# Nanobody Substitutions Against the DjlA N-Terminal Domain

The target is the co-chaperone DjlA N-terminal domain-containing protein, from a marine metagenome. The binder is a nanobody, and each chain is numbered sequentially.

Target sequence: MVKNNQNEIDWIDHYGFILVAYAHMTDWYLADSELQVISEKMEFLLSSSNQPYESDQVAQKLIKVISRYESYKKEGDKMEALFKSCTTLNNEPWFDNLASALLLENLAEIAEADRKIEKTEIQFLKNIADVFGVSPPRI

Starting nanobody, the first current lead: EVQLVESGGGQVETGGSLRLSCQASGSILEDLVMAWFRQRPGKEREFVATIGKDGDTITYGSSVKGRFTISRDNAKSTVYLQMNSLKPEDTAVYYCYAALGLDDSWGQGTQVTVSS

Backbone model:
């Protein structure tokens, strides 16, 4: 049976990957509170796209993003995939300075989800902002 | 192709416990992100729990957090859902779900019925 092209990586998958990778790589642990925020952000993105999703499809999309993230075995490969996703997303015609600022605010919200912000979360936020060429939000 | 077979469903009284199992078969043993979903009567299917391939990434749906525990035994290619403090609203068909990158597979489901 032939799988349809909806399983191919698209900008929503890159956006979700950035959220998951950011949340995990800062302390090598993906907390439940962070996953809840990521799920809410992905639900907003999917509901705002031209193809609304049912609620279980939000979870399915997030689980697939986690699966792709975990398929990278080395820290260096995960880091390369993160910044490649940033670059790919940054090349989308709609992804302007306002869209990149919103993504960085979503990353800041993920960092605040457990009410404790690590120094590594601040540094990764600055590094991602540098890729997009915008100022990082204060956290 | 990953195939998933659930077992361990049945009837249990309120406050009771039940353990579901999901046996995965196919060529990719330890690379799966595993999850449980459920469909309660008259409701849309909803997320219950997920566990990453190394057991590091675990999250739960809000309605089951603190009562359910997901775990995996990679040597047996099996994922478990330990359900404690069961309530009538936990009555549902429970589905095992596996993801390998962007590919996914569903089990056929197992019925859990929690009586008063």

Nothing here is measured: the structures are models, and each reported effect rests on how a structure prediction model scores the interface.

## I58T

Q: In the current lead, the binder's I58, in CDR2, only grazes the target's D32 and L35. What happens when it becomes threonine?

A: Predicted affinity falls sharply, and the current lead stays. The model gives no trustworthy placement for T58, so its new contacts can't be read. Threonine is smaller and more polar than isoleucine, but the light contact at I58 does not explain so large a drop.

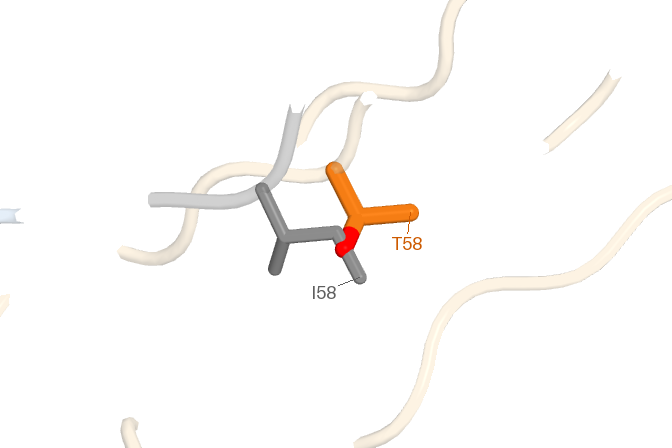
I58T, with the old side chain in gray and the new one in orange; target residues are drawn in blue in these close-ups, but none is close enough to appear here. Throughout, dashed lines are the polar contacts of just the one model drawn; some don't hold up in repeat predictions, and the text doesn't count them.

## G101L

Q: G101 sits in CDR3, where its backbone hydrogen-bonds to the target's S67. What does a leucine do there?

A: The predicted effect is strongly negative, so G101 stays. The variant's pose is too uncertain to show whether the bond to S67 survives. Leucine adds a bulky side chain where glycine has none, and a likely reason is that this setting has no room for it.

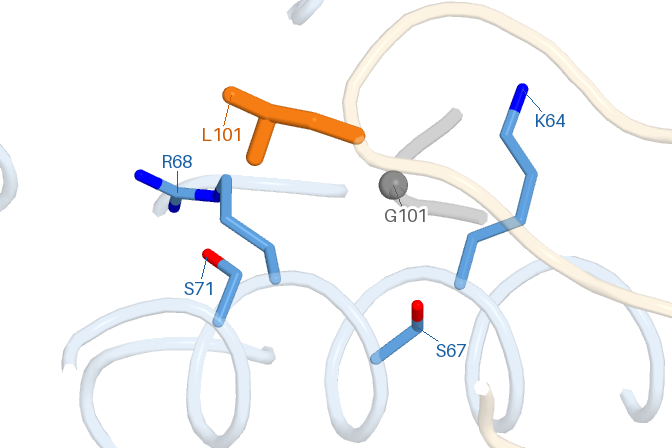
G101L beside target residues K64, S67, R68 and S71.

## V33K, G52H, T59H

Q: Three substitutions arrive together. V33, in CDR1, packs against the target's I63, I66 and S67. In CDR2, G52 lies lightly against E70, while T59 hydrogen-bonds to D32 and packs on L35. How does the variant with K33, H52 and H59 fare?

A: It is predicted to bind far more weakly, and the current lead is unchanged. No reliable pose emerges, so the new contacts are unknown. V33K would set a positive charge against the oily I63 and I66, which probably hurts, but the trial cannot separate the three changes.

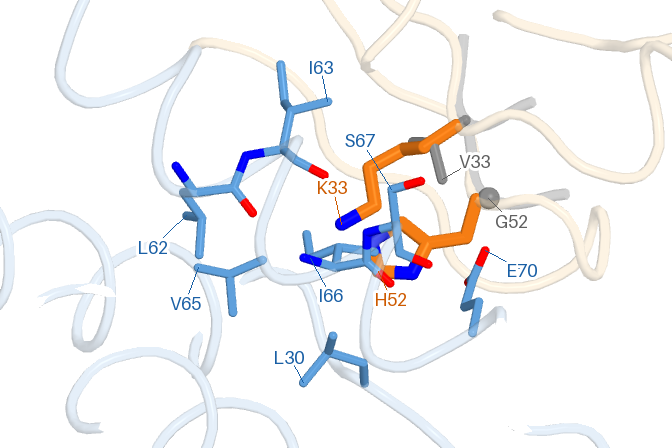
V33K and G52H, with the variant laid onto the earlier design's pose, near target residues I63, I66, S67 and E70.

## D104E

Q: D104, in CDR3, forms a salt bridge with the target's K64 and packs against it. Does glutamate, with the same charge, serve as well?

A: Not quite: predicted affinity falls, though not drastically, and D104 is kept. E104 still forms the salt bridge but loses the packing on K64. Glutamate's side chain is longer, so it may simply fit this spot less well. The variant also relieves a like-charge approach between the binder's K53 and the target's K73, which evidently does not compensate.

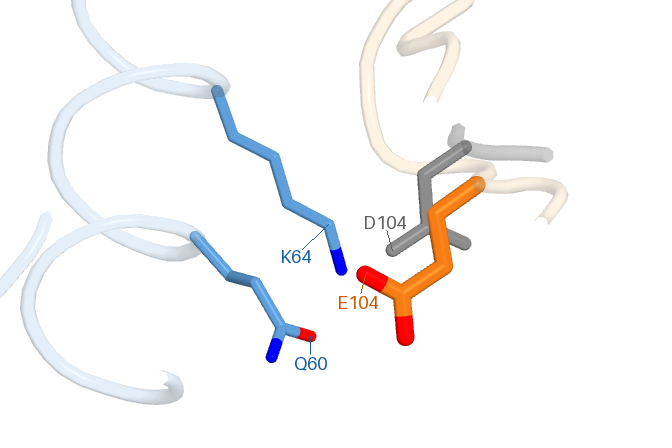
D104E facing target residues Q60 and K64.

## V33N, I58L, T59I

Q: V33 packs on I63, I66 and S67 of the target, I58 skims D32 and L35, and T59 bonds to D32 and packs on L35. What if they become asparagine, leucine and isoleucine?

A: The predicted effect is negative, and large. The current lead stands. The model cannot place this variant with confidence, so no new contacts can be described. Asparagine is polar and likely a poor partner for I63 and I66, but the blame cannot be divided among the three.

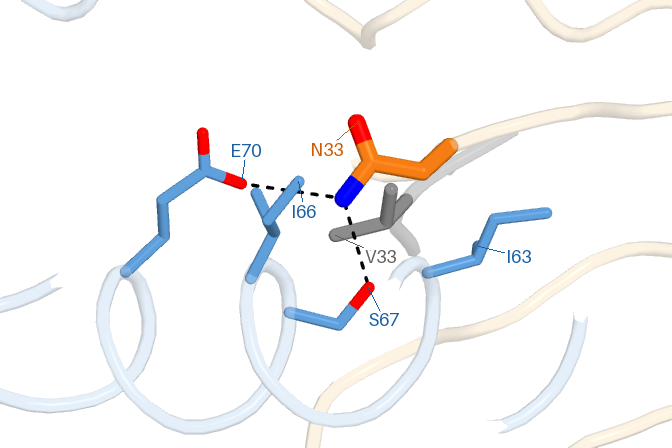
V33N near target residues I63, I66, S67 and E70.

## T50E, K53M, G101I

Q: T50, in CDR2, packs on the target's I63. K53, also in CDR2, packs on E70, hydrogen-bonds to it through both backbone and side chain, and lies near the like-charged K73. G101 offers its backbone to S67. What do glutamate, methionine and isoleucine do in their places?

A: Predicted affinity drops steeply, and none of the three is carried forward. The pose is again too doubtful to interpret. T50E would bring a negative charge to the hydrophobic I63, a plausible problem, yet nothing here isolates it from the other two.

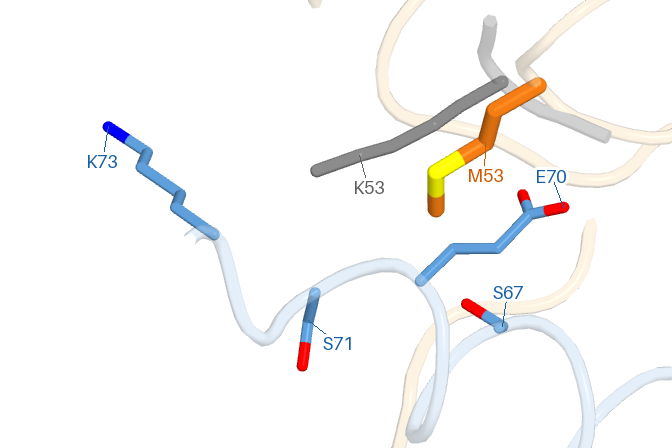
K53M near target residues S67, E70, S71 and K73.

## T57I, G101L, L102Q

Q: T57, in CDR2, packs on the target's L30 and I66 and hydrogen-bonds to E70. In CDR3, G101 has its backbone bond to S67, and L102 packs on N7, E8 and I9. What follows from isoleucine, leucine and glutamine at these positions?

A: This variant is predicted to bind more tightly, and it becomes the current lead with all three substitutions. I57 now packs on H24, L30, L35, I66, Y69 and E70, while L101 and Q102 show no steady contact and D104 loses its packing on K64. The gain probably comes from the larger, greasier side chain at 57, though no trial separates the three. G101L, so costly alone, is evidently tolerated in this company.

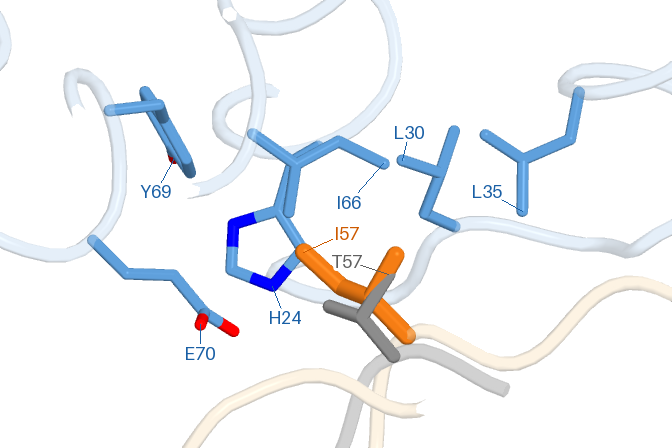
T57I among target residues H24, L30, L35, I66, Y69 and E70.

## K53M

Q: In the new lead, K53 packs on the target's E70 and hydrogen-bonds to it through its backbone. What does methionine do here on its own?

A: Predicted affinity rises, and M53 joins the current lead. Methionine keeps the backbone bond and the packing on E70, and adds packing on S67. It is uncharged and flexible, which may let it lie against this surface more easily than lysine. Because the substitution stands alone, the gain belongs to it.

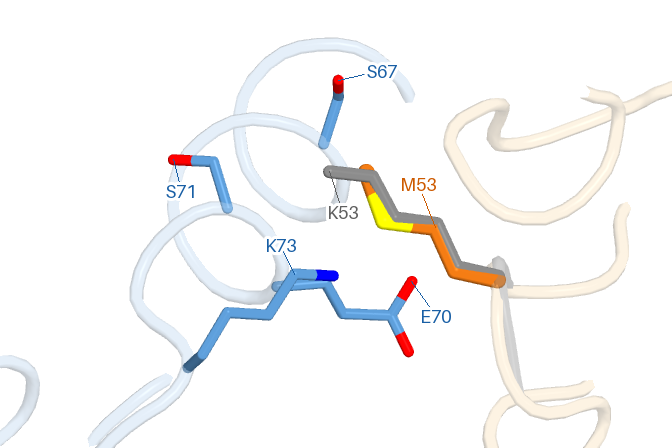
K53M near target residues S67, E70, S71 and K73.

## V33Y

Q: V33 still packs on the target's I63, I66 and S67. Would a large aromatic side chain do more?

A: No, the variant is predicted to bind far more weakly, and V33 remains. The model finds no dependable pose. Tyrosine is much bulkier than valine, so the likeliest reading is that it does not fit. Here a single substitution carries the whole loss.

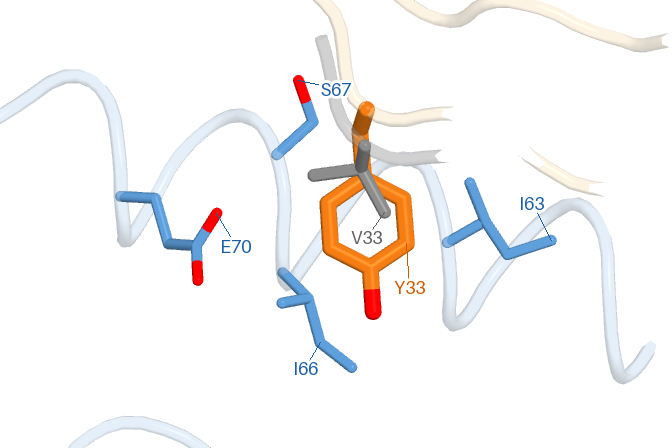
V33Y near target residues I63, I66, S67 and E70.

## V33I, Q102S

Q: Isoleucine is a gentler change from V33, which packs on I63, I66 and S67. It comes paired with serine for Q102, a CDR3 residue that only brushes the target's N4 and N5. What does the pair do?

A: The predicted effect is strongly negative, so both are dropped. I33 keeps all of V33's contacts, and S102 has no steady ones. Elsewhere, I57 loses its packing on L35, and T59 loses hydrogen bonds to D32 and Q36. These losses fit a weaker interface, but they do not show which substitution causes it.

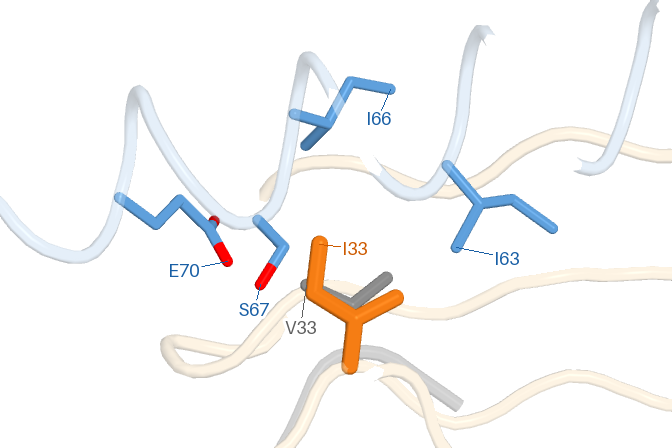
V33I near target residues I63, I66, S67 and E70.

## G52S, L101I, D104I

Q: G52 lightly touches the target's E70. In the current lead L101 packs on R68 and S71, and D104 packs on K64 and holds a salt bridge with it. What if they become serine, isoleucine and isoleucine?

A: Predicted affinity falls a long way, and the current lead holds. There is no reliable pose to compare. D104I removes the negative charge that pairs with K64, a probable cost, although the other two changes may contribute.

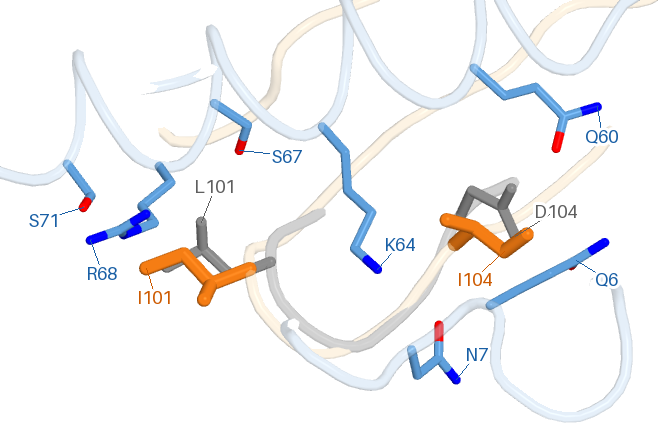
L101I and D104I near target residues N7, K64, S67, R68 and S71.

## L29F, A99V

Q: L29, in CDR1, has no steady contact with the target. A99, in CDR3, packs on I63 and K64 and hydrogen-bonds to S67 through its backbone. What do phenylalanine and valine bring?

A: The pair is predicted to bind more tightly, and both enter the current lead. F29 still makes no steady contact. V99 keeps the packing but loses the bond to S67, which L101's backbone now makes instead. Y60's backbone gains a bond to D32 and Q102 packs on N7, while L101 gives up R68. These gains may outweigh the losses, but the credit cannot be split between the two.

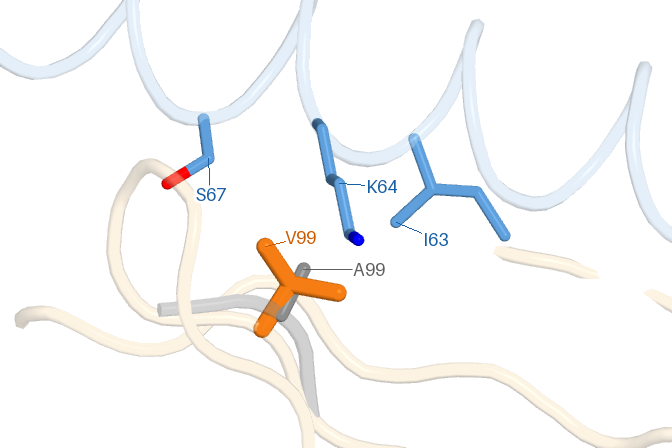
A99V near target residues I63, K64 and S67.

## T59V, V99Y

Q: T59 now hydrogen-bonds to the target's D32 and Q36 and packs on L35, and V99 packs on I63 and K64. How does the variant with V59 and Y99 compare?

A: Predicted affinity falls plainly, and neither change is kept. V59 packs on L35 but, lacking a polar group, makes no side-chain hydrogen bonds. Y99 adds packing on S67. Meanwhile F47 loses I63, and Y60's backbone loses D32 and Q36. The contacts do not say which substitution matters more.

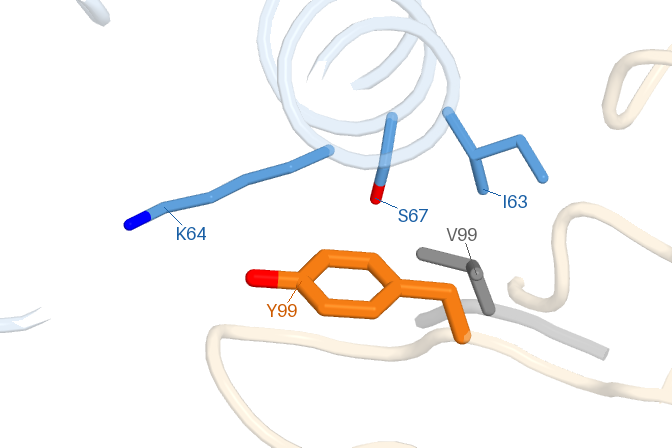
V99Y near target residues I63, K64 and S67.

## I57P, T59V, Y97R

Q: I57 packs on H24, L30, L35, I66 and E70 of the target; T59 bonds to D32 and Q36 and packs on L35; Y97, in CDR3, packs on Q60 and I63. What happens with proline, valine and arginine?

A: The variant is predicted to bind much more weakly, and the current lead stays. Its pose cannot be trusted. Y97R swaps an aromatic ring for a positive charge beside hydrophobic I63, one likely contributor among three.

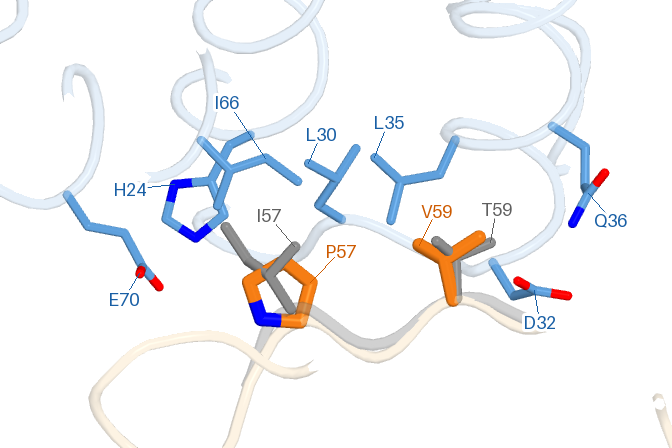
I57P and T59V, with the variant laid onto the earlier design's pose, near target residues H24, L30, D32, L35, Q36, I66 and E70.

## I57P, V99A

Q: Proline is tried at 57 again, now with V99, which packs on I63 and K64, returned to alanine. What does this do?

A: The predicted effect is negative and large, so I57 and V99 remain. This time the contacts are readable: P57 keeps L30 and I66 but loses H24, L35 and E70, while A99 holds on to I63 and K64. T59 also loses its bonds to D32 and Q36. Proline's smaller side chain probably covers less of the target, but the pairing leaves its share of the loss unproven.

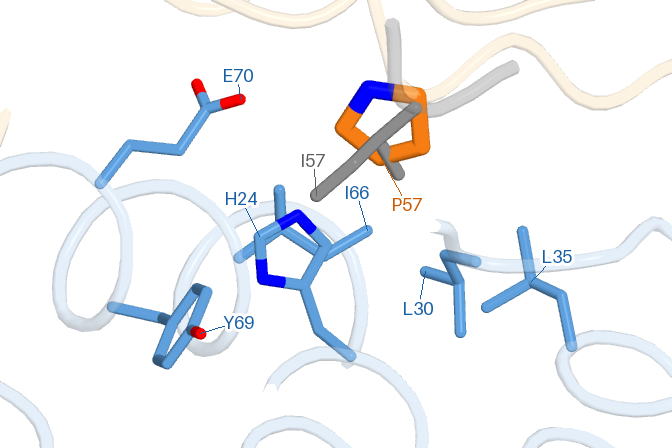
I57P among target residues H24, L30, L35, I66, Y69 and E70.

## T50F, G52R, T59R

Q: T50 packs on I63, G52 grazes E70, and T59 bonds to D32 and Q36 and packs on L35. Can phenylalanine and two arginines strengthen these contacts?

A: Predicted affinity falls heavily, and the current lead is untouched. Yet F50 adds packing on I66, R52 gains a salt bridge with E70, and R59 packs on L35 and Q36 and bonds to Q36. Against that, F47 loses I63, and M53 loses S67 and its backbone bond to E70. Perhaps the bulky newcomers disturb their neighbors; the contacts alone do not account for the size of the drop.

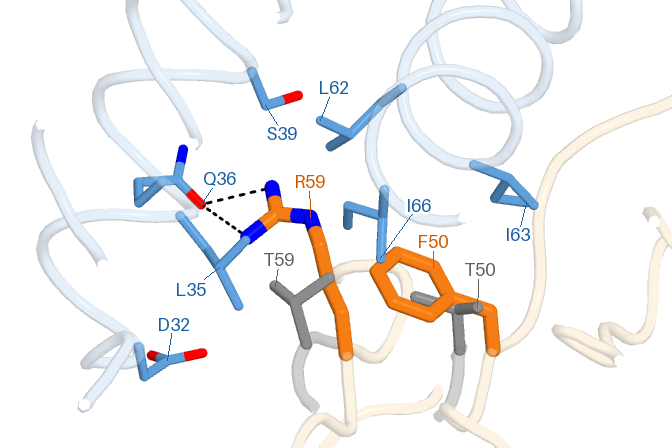
T50F and T59R near target residues D32, L35, Q36, I63 and I66.

## G52I, I58V, Y97K

Q: G52 and I58 touch the target only lightly, at E70 and at D32 and L35, while Y97 packs on Q60 and I63. What do isoleucine, valine and lysine do?

A: This variant is predicted to bind far more weakly, and nothing is carried forward. No confident placement is available. Y97K gives up an aromatic ring for a charged chain beside I63, a reasonable suspect, but three changes share the result.

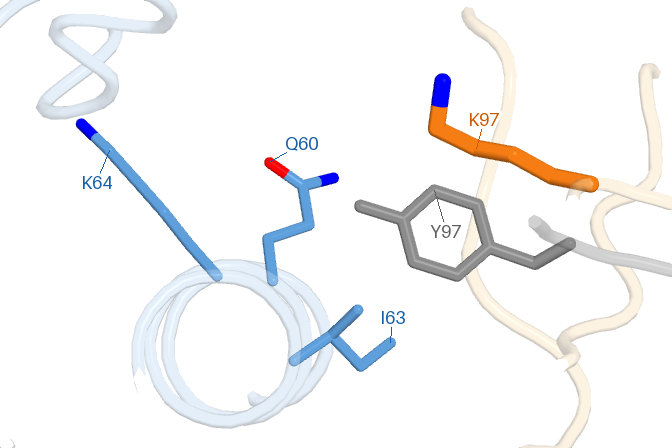
Y97K near target residues Q60, I63 and K64.

## T59L

Q: T59 bonds to the target's D32 and Q36 and packs on L35. What does leucine do there alone?

A: Predicted affinity is essentially unchanged, so the current lead keeps T59. L59 still packs on L35 but loses the side-chain bonds, and Y60's backbone loses D32 and Q36. Leucine's larger hydrophobic side chain may make up for the missing bonds, though the listed contacts do not show how.

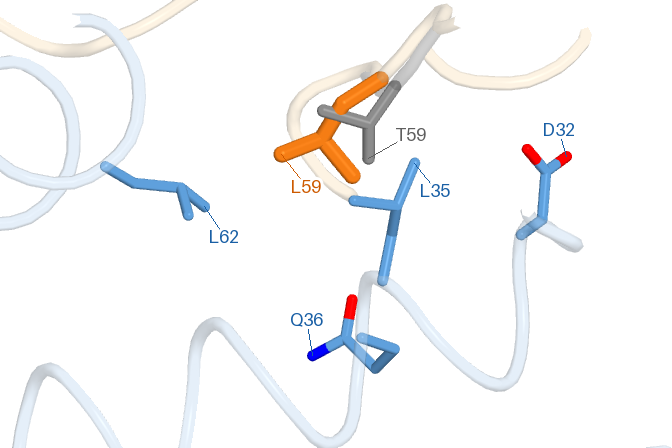
T59L near target residues D32, L35 and Q36.

## The Final Design

The last current lead is the best design overall. It carries L29F, K53M, T57I, A99V, G101L and L102Q, and is predicted to bind far more tightly than the start.

Final nanobody: EVQLVESGGGQVETGGSLRLSCQASGSIFEDLVMAWFRQRPGKEREFVATIGMDGDIITYGSSVKGRFTISRDNAKSTVYLQMNSLKPEDTAVYYCYAVLLQDDSWGQGTQVTVSS

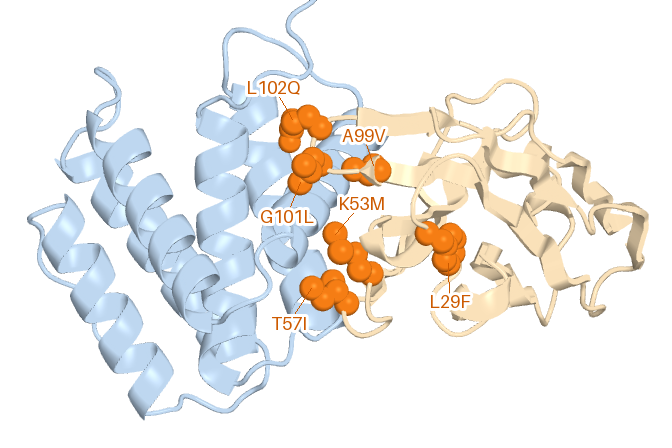
The whole final complex, with the target in pale blue, the binder in pale orange, and the side chains that differ from the start as orange spheres.

## What This Target Wants From a Binder

The predictions favor a compact hydrophobic center ringed by a few well-placed polar contacts. At the center, binder residue 33 meets the target's I63 and I66, and valine is the safe choice: tyrosine fails alone, and lysine, asparagine and isoleucine all fail in company. Residue 57 favors isoleucine, which spreads over H24, L30, L35 and I66, though its gain came with two other changes; both variants with proline there lose. Residue 53 gives the clearest positive lesson, since methionine improves on lysine by itself.

Around this center, aspartate at 104 is favored for pairing with K64; even glutamate costs something. Tyrosine at 97 is worth keeping against Q60 and I63, because both variants that put a positive charge there lose, if never alone. Valine at 99 sits in the best design, but its benefit is not separated from that of L29F.

Some positions call for caution. Isoleucine at 58 barely meets the target, yet threonine there is very costly. At 59, threonine and leucine are predicted to be equivalent, while the other replacements appear only in losing combinations. Every variant that changes T50 or G52 also loses, always with other edits present, so the predictions favor leaving both alone. Leucine at 101 loses in the starting design but belongs to the best one, a reminder that a substitution is judged in its context.

Above all, the predictions warn against placing charge or excess bulk near I63 and I66, and against counting new contacts as proof of progress: a variant can gain a salt bridge and still be predicted to bind far more weakly.